# Fitting a minibinder to a Cohaesibacter phospholipid-binding protein

The surface covered by the binder is made of a helix, parts of the strands beside it and several nearby loops, and it mixes aromatic, aliphatic and charged side chains. It belongs to a PBP-family phospholipid-binding protein from Cohaesibacter, and the sequence used may be a single domain of that protein. All structures and outcomes described here are computational predictions, and none comes from an assay.

Target sequence: MQLISPDFKNGDPLPQKSVSQGLGGEDLSPTLQWSGVPAEAKSLALTCYDPDAPTGSGFWHMIITNIPVSESGEISSATLPASAKSALNDAGTENFTGAYPPPDDPAHRYIFTLHALSLDEIEPDGMTGAYVRFNIMRNQLASASITGLFKNNG

Starting minibinder, 68 residues: QPFSPGDEAMLEFLIELLMELDDEDQAAFRAAYRADPDEFFDFARSLFADDGLSREEKLERFLEFIRR

A script chose the mutations. Each trial was built on the best design so far, called the template, and compared with it. The first template was the starting design, which the calculation could not place reliably on the target.

## 1. Phe29Tyr

Phe29Tyr, in the binder's second helix, came out behind in the prediction. The mutation added a hydroxyl to the aromatic ring, but neither version settled into a dependable position on the target, so contacts could not explain the difference. Phe29 stayed.

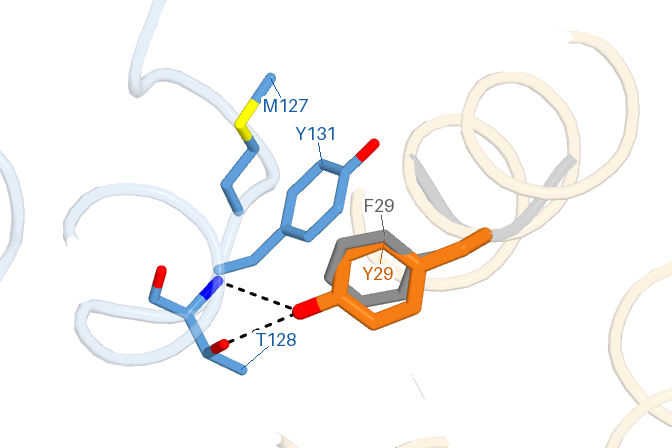
Phe29Tyr near target Met127, Thr128 and Tyr131, with the old binder laid onto the new pose; in the close-ups, the old side chain is gray, the new one orange and the target's residues blue. Dashes in these pictures mark polar contacts in a single prediction; the discussion ignores those that don't recur across predictions.

## 2. Phe29Met

Phe29Met gave a predicted loss. Methionine kept the position hydrophobic while exchanging a flat ring for a flexible chain. The binder's placement was again too uncertain to interpret, and the starting design remained the template.

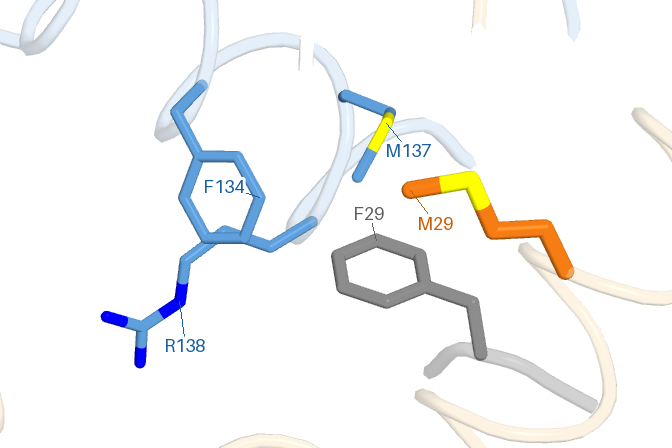
Phe29Met with target Phe134, Met137 and Arg138.

## 3. Glu16Ser

Glu16Ser, in the first helix, produced a large predicted gain. The binder now had a well-defined position, with Ser16 resting against Ser57 in a target loop. The mutation removed both bulk and negative charge, and a plausible reading is that a small, neutral side chain could approach this loop without the cost of stripping water from a carboxylate. With no reliable earlier pose to compare, that remained an inference. This variant became the template.

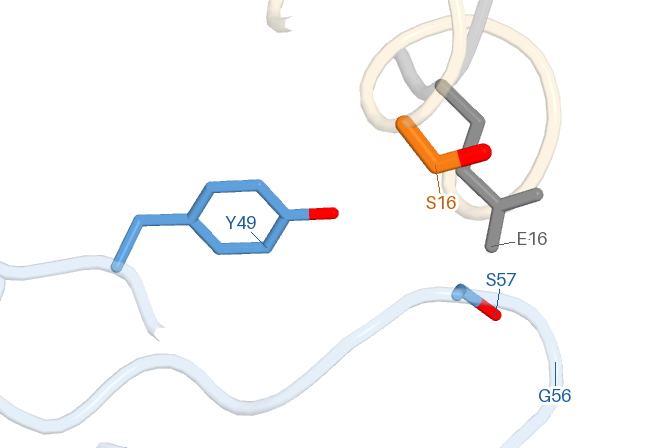
Glu16Ser with target Tyr49, Gly56 and Ser57.

## 4. Phe29Tyr with Ser16 present

On the new template, Phe29Tyr was strongly disfavored by the calculation. Binder Phe29 had been lying against Phe134, Met137 and Arg138 of the target helix, and with tyrosine the binder lost its defined placement. An aromatic ring, a methionine and the aliphatic stem of an arginine make good surroundings for a nonpolar group, and the added hydroxyl may have found neither room nor a hydrogen-bond partner there. Phe29 was retained.

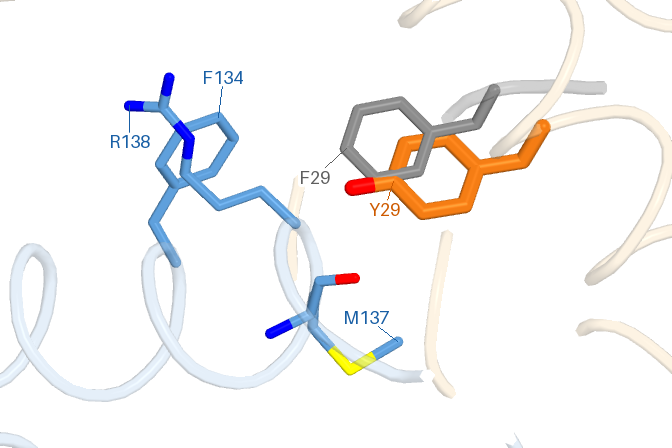
Phe29Tyr with target Phe134, Met137 and Arg138.

## 5. Leu11Pro and Arg30Lys

Together, Leu11Pro and Arg30Lys fell far behind in the prediction. In the template, Leu11 of the first helix met target Ala130, Tyr131 and Phe134. Arg30 of the second helix lay along target Arg138 and Gln140 and hydrogen-bonded to the Gln140 backbone. The variant could not be positioned with any certainty.

Proline lacks the amide hydrogen needed within a helix and could have distorted this one. Lysine keeps arginine's charge but has less reach and fewer hydrogen-bond donors. Either could have contributed, and both were discarded without being tested separately.

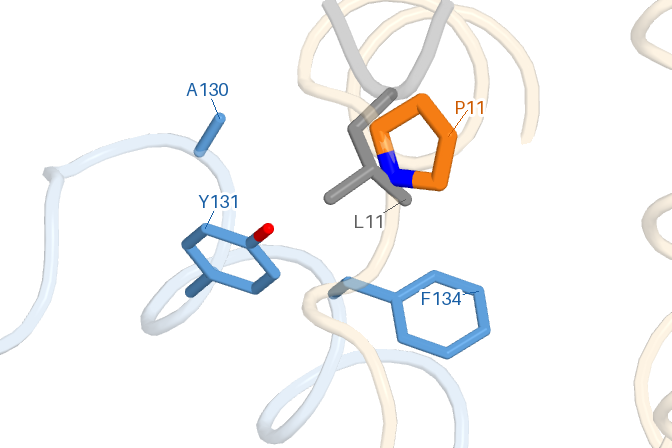
Leu11Pro with target Ala130, Tyr131 and Phe134, the variant laid onto the earlier design's pose.

## 6. Asp23Asn

Asp23Asn left the prediction essentially unchanged. Neither the acid nor the amide at this position in the second helix made a persistent contact with the target, which probably explains why removing the charge mattered so little. The template kept Asp23.

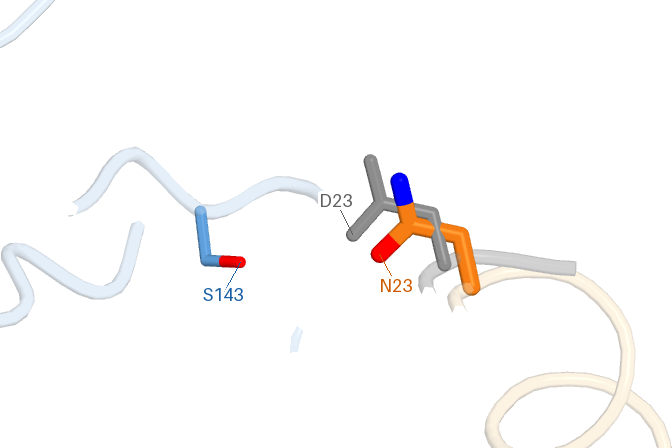
Asp23Asn with target Ser143.

## 7. Ile15Val

The predicted effect of Ile15Val was positive. Ile15, in the first helix, had touched target Trp60, Ala130, Arg133 and Phe134. Valine, shorter by one carbon, kept the contacts with Trp60, Arg133 and Phe134 and gave up the one with Ala130. Both side chains are branched and hydrophobic, so the result suggests a snug site in which the smaller one let the helix sit more comfortably. Val15 was carried forward.

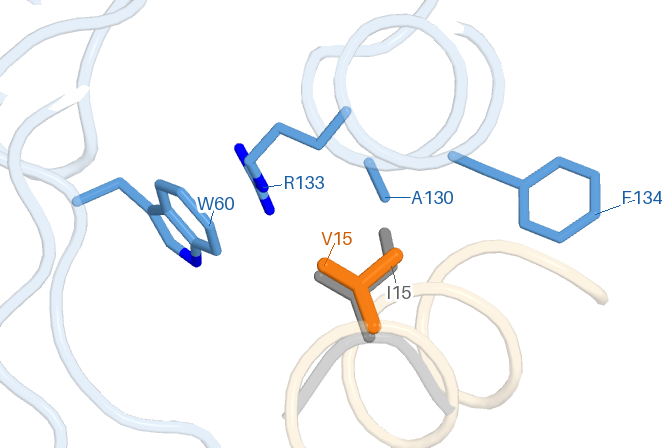
Ile15Val with target Trp60, Ala130, Arg133 and Phe134.

## 8. Phe13Met

Phe13Met came out about level with the template. Phe13, in the first helix, only grazed target Ser57, and methionine brushed Gly56 and Ser57 just as lightly. Elsewhere, binder Met19 picked up a contact with target His115, and binder Gln26 one with target Met137. These additions brought no predicted advantage, and position 13 appeared to lie at the rim of the interface. Phe13 remained.

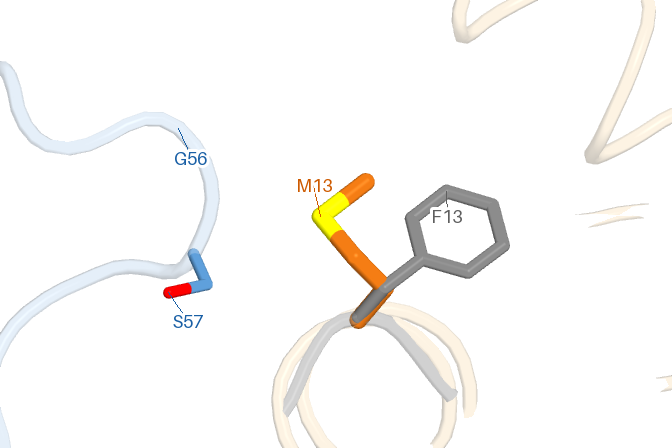
Phe13Met with target Gly56 and Ser57.

## 9. Phe3Ile and Ser16Asp

Combining Phe3Ile with Ser16Asp led to a large predicted loss. In the binder's N-terminal loop, Phe3 had touched target Tyr131 and Phe134, whereas isoleucine reached only Tyr131. Asp16 still sat against target Ser57, but the hydrogen bond from binder Gln26 to target Gln140 disappeared.

Aspartate restored the negative charge that Glu16Ser had removed, so it was a natural suspect, although this pair alone could not assign the loss. Neither mutation was kept.

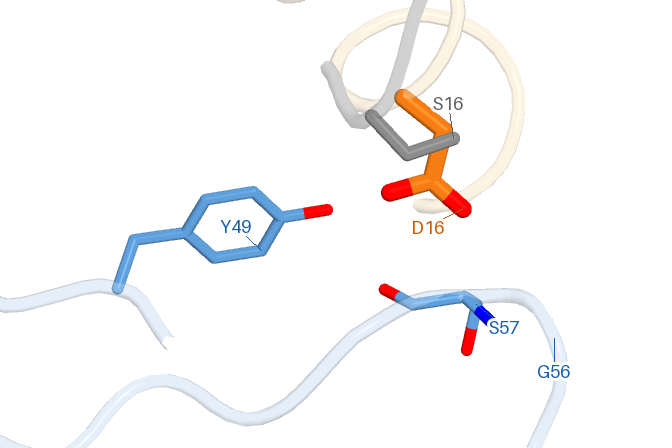
Ser16Asp with target Tyr49, Gly56 and Ser57.

## 10. Ala44Met

Ala44Met, in the third helix, came out ahead in the prediction. Neither alanine nor methionine was in regular contact with the target, so the interface offered no explanation. The longer side chain may have improved packing within the binder, but that is conjecture. Met44 joined the template.

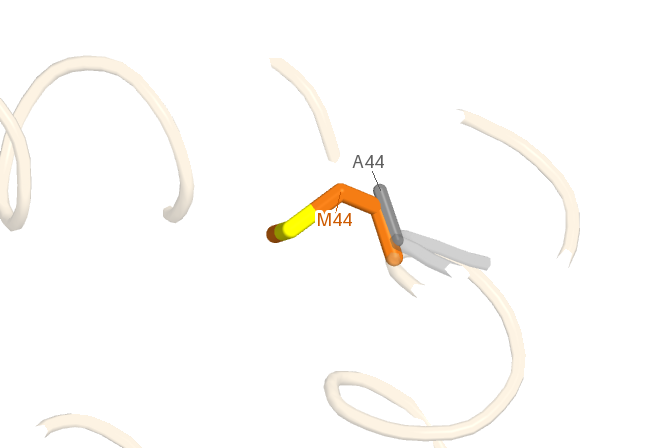
Ala44Met, with no target residue close enough to be drawn.

## 11. Phe3Ile and Glu12Asn

Phe3Ile paired with Glu12Asn made no appreciable predicted difference. In this template Phe3 touched only target Tyr131, while Ile3 reached Phe134 as well. Glu12, in the first helix, had been close to the like-charged target Asp90; asparagine removed that pairing and hydrogen-bonded to target Arg133. Binder Leu11 also gained a contact with target Ala130.

These changes looked attractive, but an acid near both Asp90 and Arg133 can feel attraction as well as repulsion, and neutralizing it may have given up both. The template was left as it was.

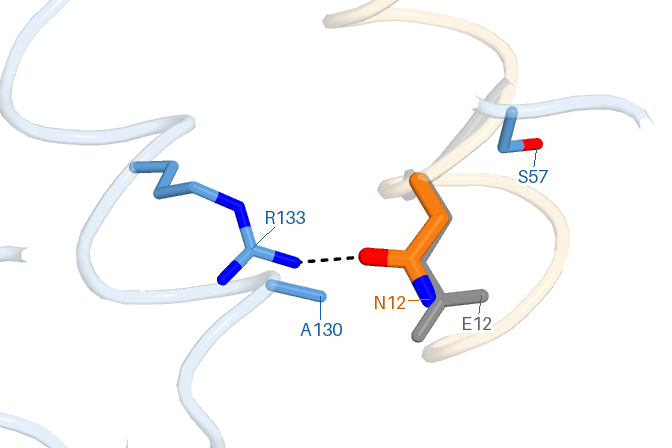
Glu12Asn with target Ser57, Ala130 and Arg133.

## 12. Phe3Ile

Alone, Phe3Ile was neutral in the calculation. Isoleucine lay against target Tyr131 as phenylalanine had, and binder Leu11 again gained target Ala130. Either hydrophobic side chain seemed adequate, and Phe3 stayed.

This result also pointed to Ser16Asp as the likely source of the loss in trial 9, although the template had since acquired Met44. With both the long glutamate and the short aspartate faring poorly at position 16, charge seemed a better explanation than length alone.

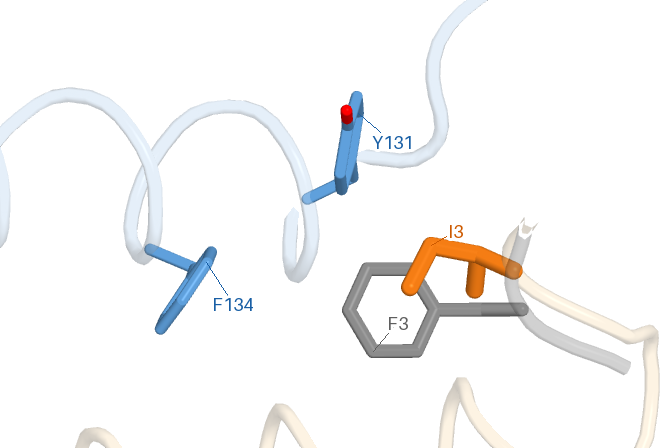
Phe3Ile with target Tyr131 and Phe134.

## 13. Asp38Arg

Asp38Arg was expected neither to help nor to hurt. This position in the third helix made no lasting contact with the target in either form, consistent with its tolerating a full reversal of charge. Asp38 was retained.

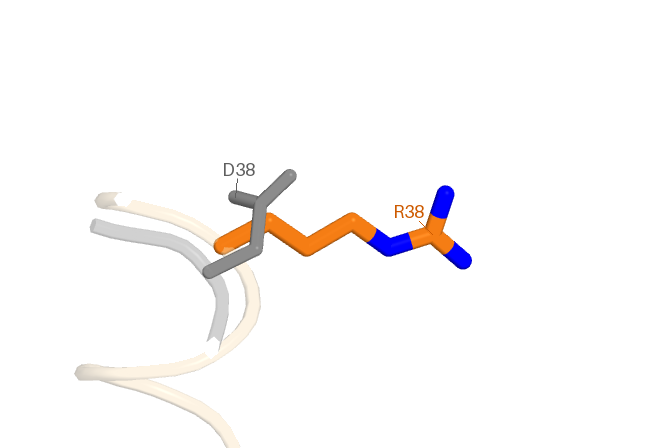
Asp38Arg, with no target residue close enough to be drawn.

## 14. Asp23Glu

The predicted effect of Asp23Glu was negligible. In this template Asp23 just skimmed Ser143 on a target strand, and the longer glutamate did the same. Together with the asparagine result, this suggested a peripheral position with little preference among these polar side chains. The mutation was not adopted.

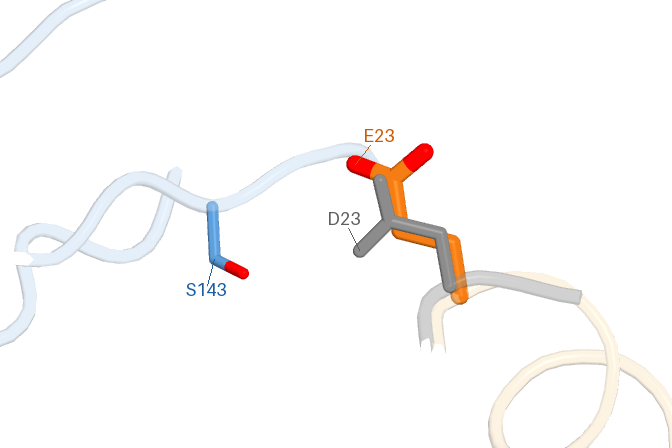
Asp23Glu with target Ser143.

## 15. Leu14Met

Leu14Met, in the first helix, was expected to hurt. Both side chains leaned on target Phe134, and the variant even gained a hydrogen bond from binder Arg30 to the backbone of target Met137, so the contacts did not account for the loss. Branched leucine may have fitted the ring more closely, or paid less for being held in place, than flexible methionine. Leu14 stayed.

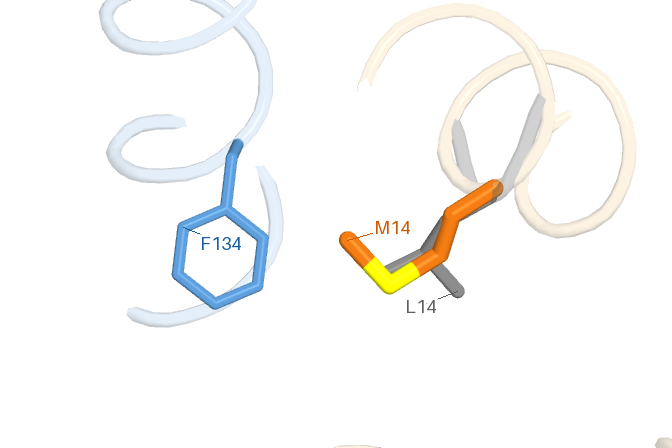
Leu14Met with target Phe134.

## 16. Gln1Ser and Phe41Leu

Gln1Ser and Phe41Leu were jointly favored by the calculation. At the binder's N-terminus, glutamine had no consistent target contact, while serine lightly touched target Tyr131. In the third helix, Phe41 had reached target Phe134, and the smaller leucine no longer did.

A faint new contact and a lost aromatic one did not readily explain a gain. Leucine may have relieved crowding around Phe134, but neither mutation was tested alone, so the credit belonged to the pair. Both were kept.

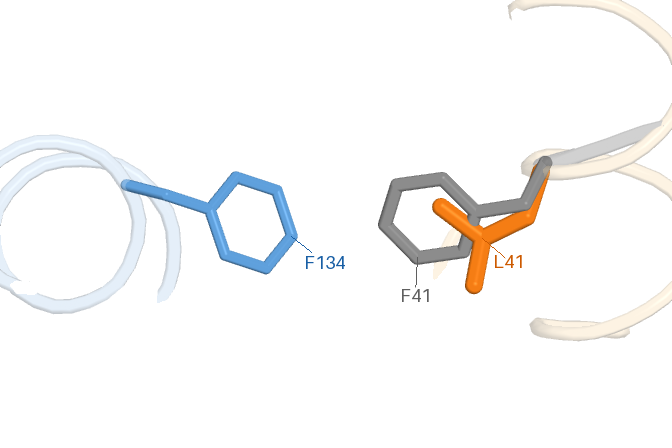
Phe41Leu with target Phe134.

## The final design

The variant from trial 16 was the best overall, combining Gln1Ser, Ile15Val, Glu16Ser, Phe41Leu and Ala44Met. It came out far ahead of the starting design in the prediction, and its interface was modelled with confidence.

Final sequence: SPFSPGDEAMLEFLVSLLMELDDEDQAAFRAAYRADPDEFLDFMRSLFADDGLSREEKLERFLEFIRR

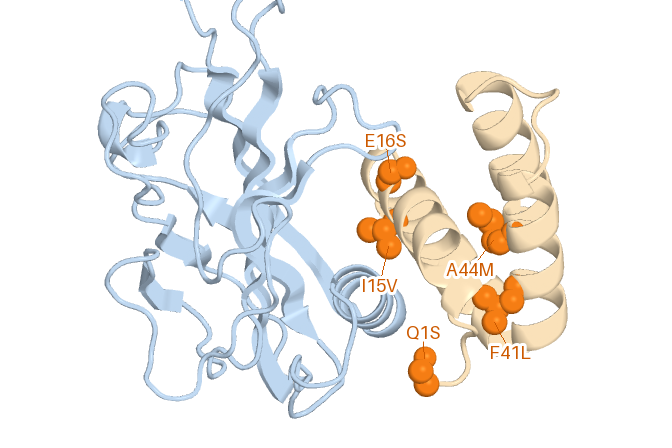
The whole final complex, with the target in pale blue, the binder in pale orange and the side chains that differ from the start as orange spheres.

## What this target wants from a binder

The predictions favor a hydrophobic face, supplied mainly by the binder's first two helices, wrapped around target Phe134 and Met137. In the final model, binder Phe3, Leu11, Leu14, Val15, Phe29 and Tyr33 surrounded Phe134, with Phe3 and Leu11 also covering Tyr131. Binder Leu18, Met19 and Phe29 met Met137, while Val15 and Met19 extended the patch to target Trp60. Within this face, the calculation preferred phenylalanine at 29, leucine at 14 and the compact valine at 15, and accepted either phenylalanine or isoleucine at 3.

Polar contacts framed that patch. Binder Gln26 and Arg30 hydrogen-bonded to target Gln140, binder Arg55 bonded to the backbone of target Gly56, and binder Glu12 formed a salt bridge with target Arg133 despite the nearby Asp90. Their individual contributions were not isolated. The clearest predicted gain came from a small, neutral serine at binder position 16, against target Ser57.

The predictions argue against an acid at position 16, tyrosine or methionine at 29, methionine at 14, and the combination of Pro11 with Lys30. Positions 13, 23 and 38 tolerated the substitutions tried, whereas Met44 and the Ser1 and Leu41 pair were favored despite little direct contact with the target.